# Nanobody edits against an RpiB/LacA/LacB family sugar-phosphate isomerase

The target was an RpiB/LacA/LacB family sugar-phosphate isomerase from Abiotrophia defectiva.

Target sequence: MKLYITGDHQAQPYLACLKENLNAQPNTFDIEWIDPEEALDPINRYHSLALKTAADPESFGVIIEEFGMASFMIATKTKGLIATTVSDERTAYMSRQHNNAHLITIGPELVSIPQAMRIIKSFLAADYDGGRHQIRVDMLNALC

Starting nanobody, numbered sequentially along its chain: EVQLVESGGGLVQAGGSLRLSCVASGIILEGALNAWYRQPPGNERDWVATISDDLTAYADSVKGRFTVSRDNAKNTLYLQMNSLEPEDTATYYCWDYRYKIWGQGTLVTVSS

Predicted complex (target, then binder):
Amino acid sequence: MKLYITGDHQAQPYLACLKENLNAQPNTFDIEWIDPEEALDPINRYHSLALKTAADPESFGVIIEEFGMASFMIATKTKGLIATTVSDERTAYMSRQHNNAHLITIGPELVSIPQAMRIIKSFLAADYDGGRHQIRVDMLNALC
Amino acid sequence: EVQLVESGGGLVQAGGSLRLSCVASGIILEGALNAWYRQPPGNERDWVATISDDLTAYADSVKGRFTVSRDNAKNTLYLQMNSLEPEDTATYYCWDYRYKIWGQGTLVTVSS
């Protein structure tokens, strides 16, 4: 399973710490860190990650920037992708389970690194619970 | 007024040790993301270490030699630097992510 992670330049110390501590944990994900310094401007970087995630239904995305709002707005404009901005573990888990989210955004202005690790873990541990949720998910995907 | 003040720099022989301090006023460091950066003479400012709660990370060039820590009761960030090399010569700055502020810096000179 692929997991794409990117952020903004100002979050570099945050991303460096998250990267080291997340990589130190046993996991089954192939994590691709997209360096803010080597990618497009922020808008295009977040949009590119959203497109990569949308193109592969086995993949997930995490964007870490300021308050998580700009990247959330960009991701929700991506056809076929359900994205959520999150600040806690329960919202992250339920966005996967109930809404089939494949991309979350996290604001380092709001969320500590230990909490971001718990959020990402909860997001990836959840499985989508289809059935009655699927009609609503289909309606969301039809809007764009 | 929000301030970060570094101290503890100086001249030290290669292989020696120094401990840098960064005292914060006007903000609380507990629960904050703080980092140490350094600026070698004539070069750009480079990231050295990050601390957030009990999580830390280090640049590859200092890993195993430097340790970042925080004393919340003293509202002070520390950088313990061991096995110093001439390449560690730089002005060292502490950084607070939330307020986007730098300290004034403390100069470390490592002689061979």

All structures and binding effects described here were computed, and none was measured.

## Trial 1: L55I

With L55I in CDR2, predicted binding was much weaker than for the starting design, which remained the reference. The binder's Leu55 had packed against Asn21, Ile113 and Pro114, all in target helices. The isoleucine variant could not be placed reliably on the target. Isoleucine is just as hydrophobic but branches closer to the backbone, which suggests that shape mattered at this site.

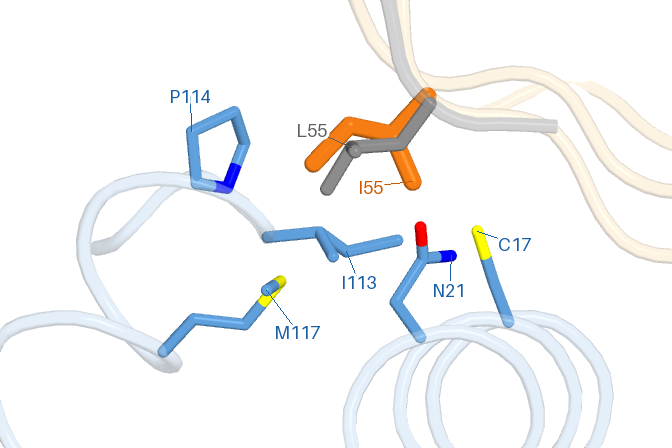
L55I near target Asn21, Ile113 and Pro114, with the old side chain in gray, the new one in orange and target residues in blue. These views use one predicted model apiece and draw its polar contacts as dashes; the description keeps to bonds found in a majority of the models.

## Trial 2: S52K/Y58H

The calculation strongly disfavored S52K/Y58H, and neither edit was kept. In CDR2, Ser52 had rested against the target's Ile113, while the backbone of Tyr58 had hydrogen-bonded to the target's Glu20. No dependable complex emerged for the variant. A long, charged lysine may have been hard to fit beside a nonpolar residue, but its effect could not be separated from the histidine's.

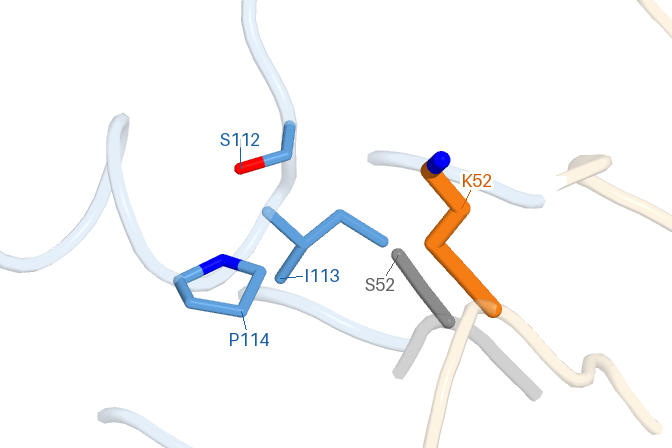
S52K beside target Ser112, Ile113 and Pro114.

## Trial 3: T56K

T56K left predicted binding essentially unchanged, so the reference stayed as it was. This CDR2 position hydrogen-bonded to the target's Asn21 through its backbone both before and after the edit, which probably explains why a very different side chain was tolerated. Elsewhere, the binder's Tyr97 lost its contact with the target's Glu109, at no evident cost.

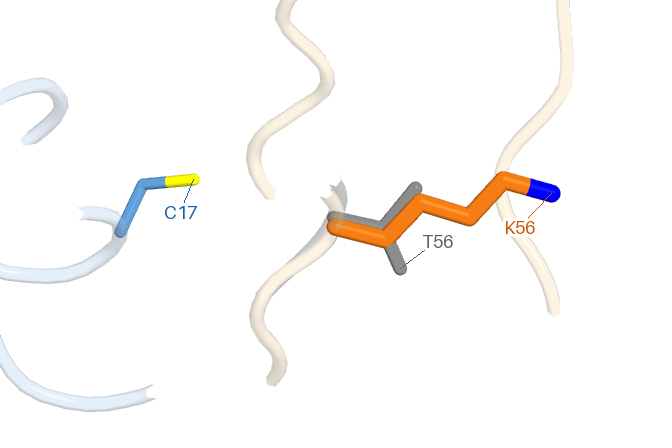
T56K shown with target Cys17.

## Trial 4: L33V

L33V in CDR1 was favored by the calculation and became the new reference. Valine kept leucine's contacts with the target's Tyr14 and Ile113, and the binder's Ser52 gained a hydrogen bond to the backbone of that same isoleucine. The shorter side chain may have let the neighboring CDR2 settle more comfortably while still covering the hydrophobic patch.

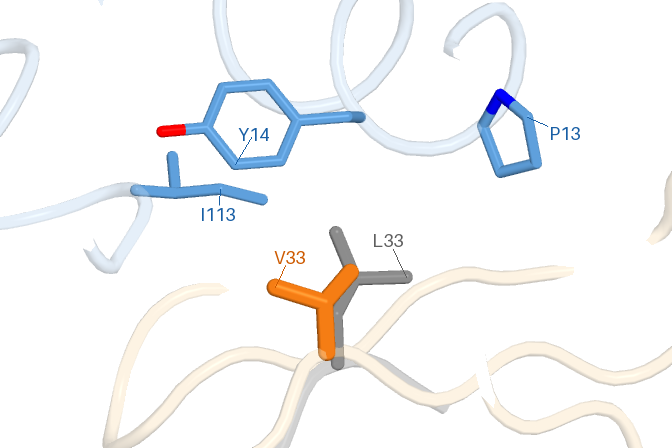
L33V facing target Pro13, Tyr14 and Ile113.

## Trial 5: Y97W

Y97W in CDR3 made the nanobody less likely to bind, by the model, and the L33V design remained the reference. Tyr97 had lain against the target's loop residues Ala11, Pro108 and Glu109. Tryptophan kept these contacts and also reached the target's Gln10 and Pro13. However, the binder's framework residue Tyr37 lost touch with Pro13, and its Ser52 lost the hydrogen bond to target Ile113. The larger ring may have gained local contact at the expense of the fit elsewhere.

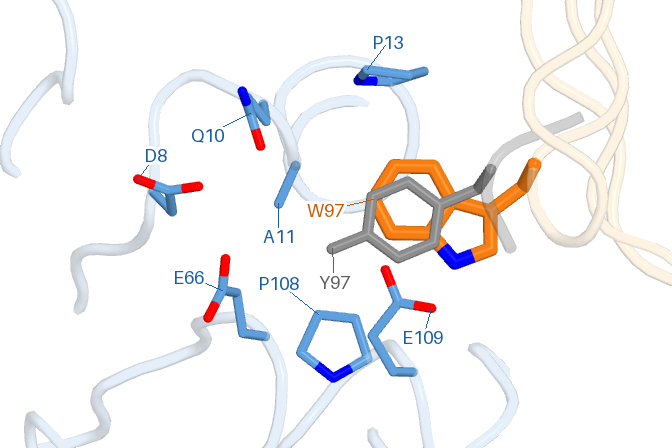
Y97W among target Gln10, Ala11, Pro13, Pro108 and Glu109.

## Trial 6: S52A/T56K

Predicted binding was stronger with S52A/T56K, and both edits were carried forward in the new reference. Ala52 still packed on the target's Ile113 but, lacking a hydroxyl, gave up serine's hydrogen bond. Lys56 preserved the backbone bond to the target's Asn21. The binder's Tyr37 lost contact with target Pro13, as did its Tyr97 with target Glu109.

These losses do not explain the gain, although a small nonpolar side chain could suit the surface of Ile113. The earlier neutral result for T56K points toward the alanine, but that result came from a different background, and S52A was never tested alone.

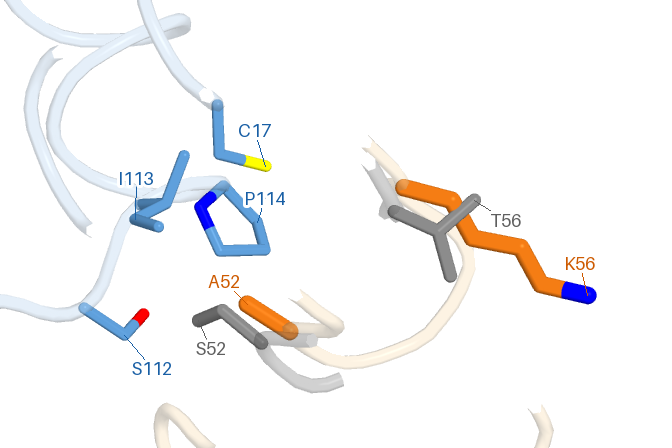
S52A/T56K with target Cys17, Ser112, Ile113 and Pro114.

## Trial 7: V33L

The reversion V33L was heavily disfavored by the calculation, so valine stayed. Leucine touched the same target residues, Tyr14 and Ile113, and the binder's Ala35 and Tyr37 even gained contacts with the target's Pro13. The contacts therefore did not account for the drop. Valine had now beaten leucine in two backgrounds, consistent with limited room at this position.

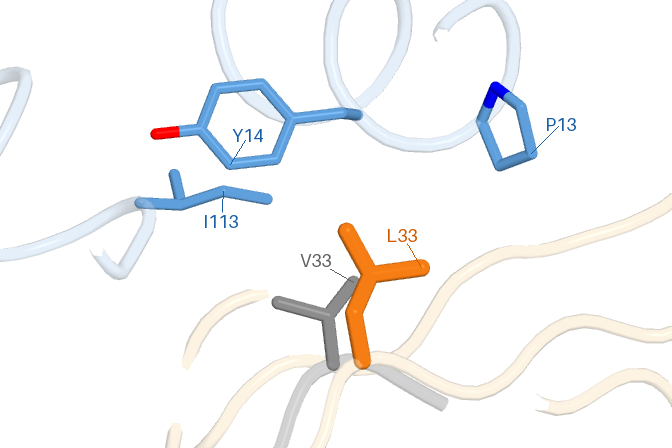
V33L next to target Pro13, Tyr14 and Ile113.

## Trial 8: D53N/L55R

By the model, D53N/L55R was far less likely to bind, and the reference was retained. The binder's Asp53 had packed on the target's Pro114, which Leu55 also touched along with target Asn21 and Ile113. The variant's position on the target was too uncertain to assign contacts. Arginine plausibly suited leucine's largely nonpolar site poorly, though removing the aspartate's charge may also have contributed.

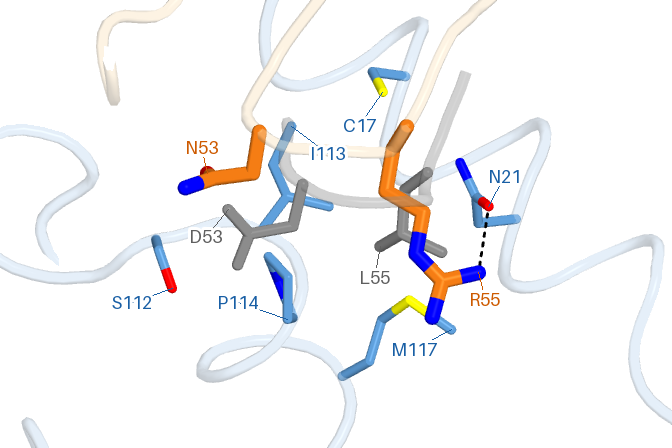
D53N/L55R near target Asn21, Ile113, Pro114 and Met117.

## Trial 9: Y97K/K100N

Y97K/K100N weakened predicted binding sharply and was set aside. In the reference CDR3, Tyr97 had covered the target's Ala11 and Pro108, and Lys100 had formed a salt bridge with the target's Glu109. The edits removed both the aromatic ring and the charge at position 100, and no convincing binding arrangement was found. Either loss could have been responsible.

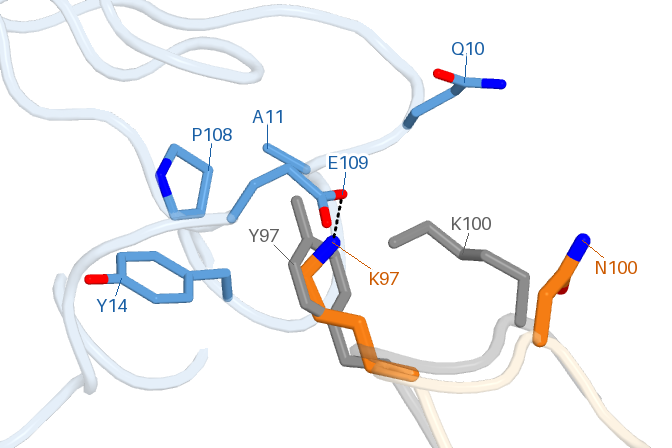
Y97K/K100N with target Ala11, Pro108 and Glu109.

## Trial 10: Y97W

Y97W, now made on the L33V/S52A/T56K design, was favored by the calculation and became the reference. Trp97 retained tyrosine's contacts with the target's Ala11 and Pro108, extended to its Pro13 and Tyr14, and hydrogen-bonded to the Pro108 backbone. Meanwhile, the binder's Val33 lost contact with Tyr14. Tryptophan's broad ring and NH donor appeared to suit this mix of nonpolar surface and exposed backbone.

The same edit had been disfavored in trial 5, before S52A/T56K. This time it formed the Pro108 hydrogen bond, and the binder's Tyr37 and Ser52 interactions were no longer there to lose. Its value appeared to depend on the rest of the interface.

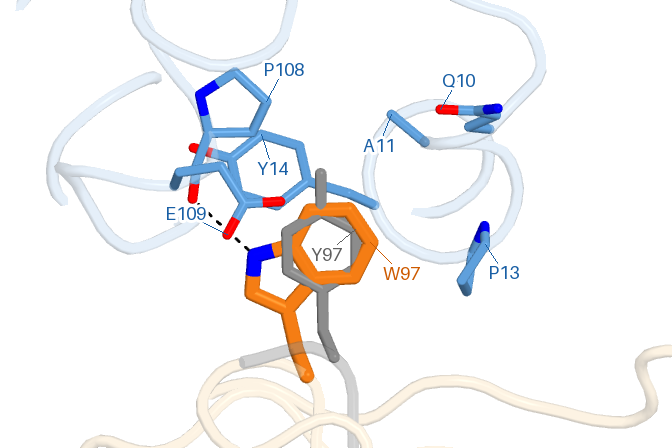
Y97W alongside target Ala11, Pro13, Tyr14 and Pro108.

## Trial 11: L55H/W97V

Predicted binding was far weaker with L55H/W97V, which left the reference in place. Histidine put a polar ring where Leu55 had met the target's Asn21, Ile113 and Pro114. Valine lacked Trp97's reach and its ability to donate a side-chain hydrogen bond to the target's Pro108. With no trustworthy model of the complex, the drop could not be assigned to either edit.

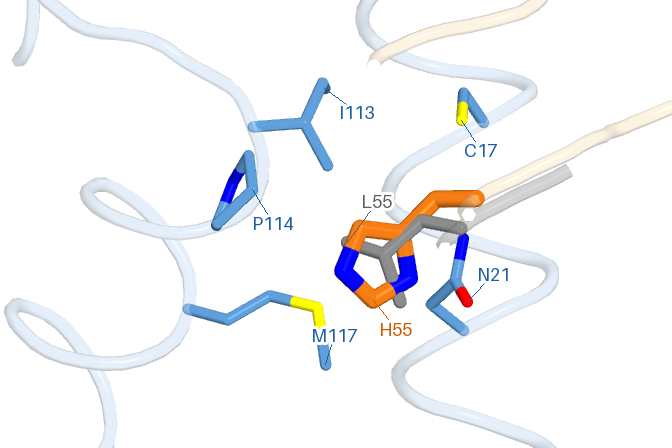
L55H near target Asn21, Ile113, Pro114 and Met117.

## Trial 12: K100Y

K100Y alone made binding much less likely, by the model, and Lys100 was kept. Tyrosine could not reproduce the salt bridge to the target's Glu109, and the variant had no well-defined placement. This single edit suggested that the charge pair mattered, although the ring's bulk could also have interfered.

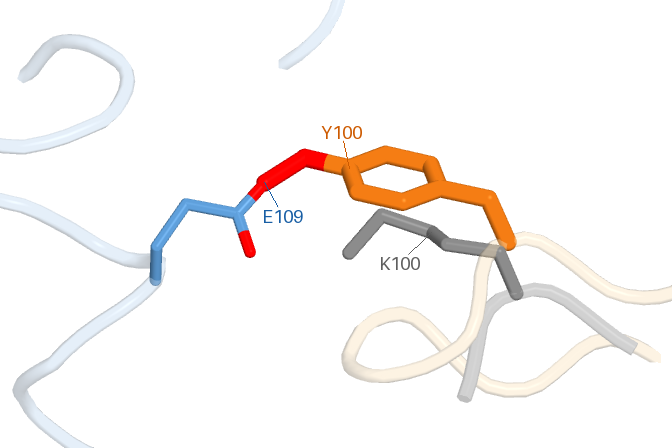
K100Y beside target Glu109.

## Trial 13: D53E/W97K

The calculation disfavored D53E/W97K by a wide margin, and the reference stood. Glutamate preserved Asp53's charge but lengthened a side chain that had rested on the target's Pro114. Lysine replaced the ring that had spanned the target's Ala11, Pro13, Tyr14 and Pro108. No reliable contacts could be read for the variant. Losing the ring seemed the more drastic change, but neither edit was isolated.

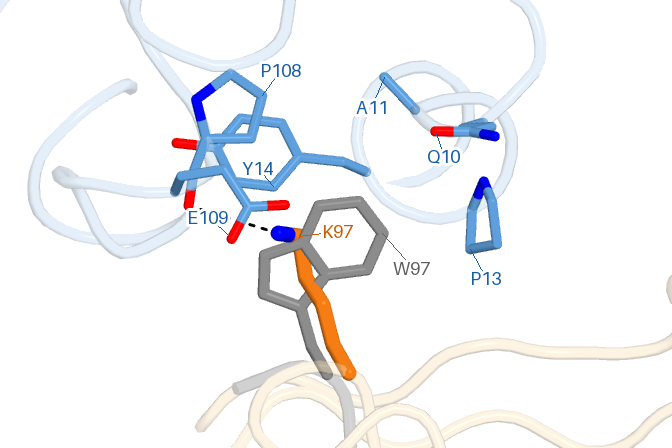
W97K among target Ala11, Pro13, Tyr14 and Pro108.

## Trial 14: K56R/W97S

With K56R/W97S, predicted binding was much weaker, and neither edit was adopted. Arginine could in principle have kept Lys56's backbone bond to the target's Asn21, whereas serine was too small to cover Trp97's patch. The complex could not be modelled with confidence. Position 56 had accepted both threonine and lysine, making W97S the likelier cause, though an unproven one.

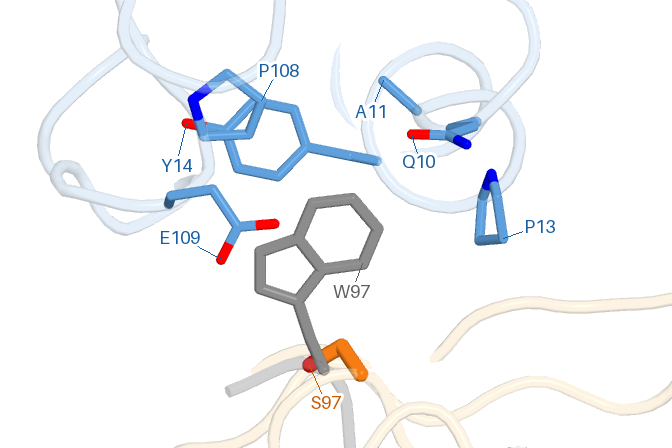
W97S with target Ala11, Pro13, Tyr14 and Pro108.

## Trial 15: L55F

L55F was strongly disfavored by the calculation, so leucine remained. Phe55 kept the contacts with the target's Asn21, Ile113 and Pro114 and added Met117, but the binder's adjacent Lys56 lost its backbone hydrogen bond to Asn21. The larger ring may have displaced CDR2. Together with L55I, this suggested that hydrophobicity without leucine's shape was insufficient.

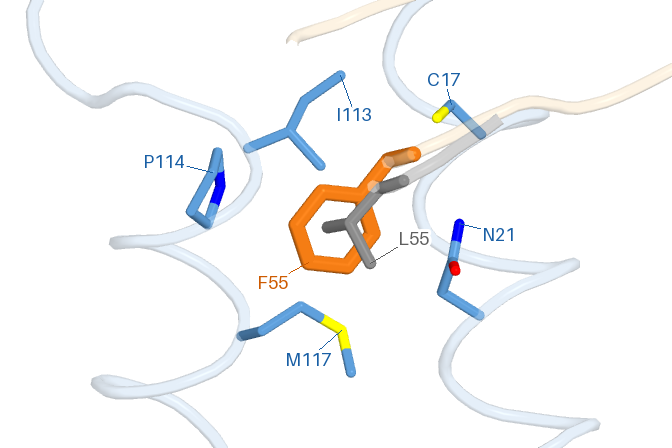
L55F against target Asn21, Ile113, Pro114 and Met117.

## The best design and what the predictions favored

The best design was the reference from trial 10, carrying L33V/S52A/T56K/Y97W. Its predicted binding was much stronger than the starting nanobody's, although the modelled interface was only moderately confident.

Final sequence: EVQLVESGGGLVQAGGSLRLSCVASGIILEGAVNAWYRQPPGNERDWVATIADDLKAYADSVKGRFTVSRDNAKNTLYLQMNSLEPEDTATYYCWDWRYKIWGQGTLVTVSS

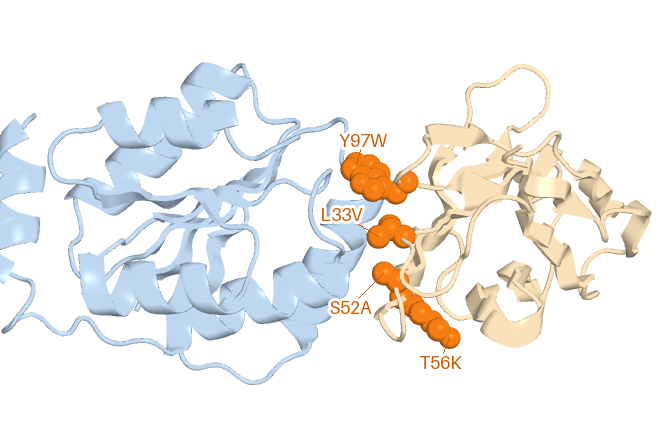
The whole final complex, with the target in pale blue, the binder in pale orange and side chains that differ from the start as orange spheres.

Around the target's Ile113 and Pro114, the predictions favored compact nonpolar side chains on the binder: Val33, Leu55 and, less certainly, Ala52. Along the target helix running from Pro13 to Asn21, the final model relied on packing by the binder's Trp47, Thr50 and Ala57, a hydrogen bond from Thr50 to the Pro13 backbone, and a salt bridge from Lys63 to Glu20. None of those binder positions was edited. Position 56 bonded to target Asn21 through its backbone and accepted threonine or lysine.

In CDR3, the predictions favored a positive Lys100 opposite the target's Glu109 and an aromatic residue at 97 over its Ala11 and Pro108, with tryptophan preferred only once S52A/T56K was present. They argued against leucine at 33, isoleucine or phenylalanine at 55, and tyrosine at 100. Polar residues at 55, nonaromatic residues at 97, lysine at 52 and replacements for Asp53 were also disfavored, but only in paired edits. Throughout, the calculation appeared to favor side chains that fitted without disturbing their neighbors over those that simply touched more of the target.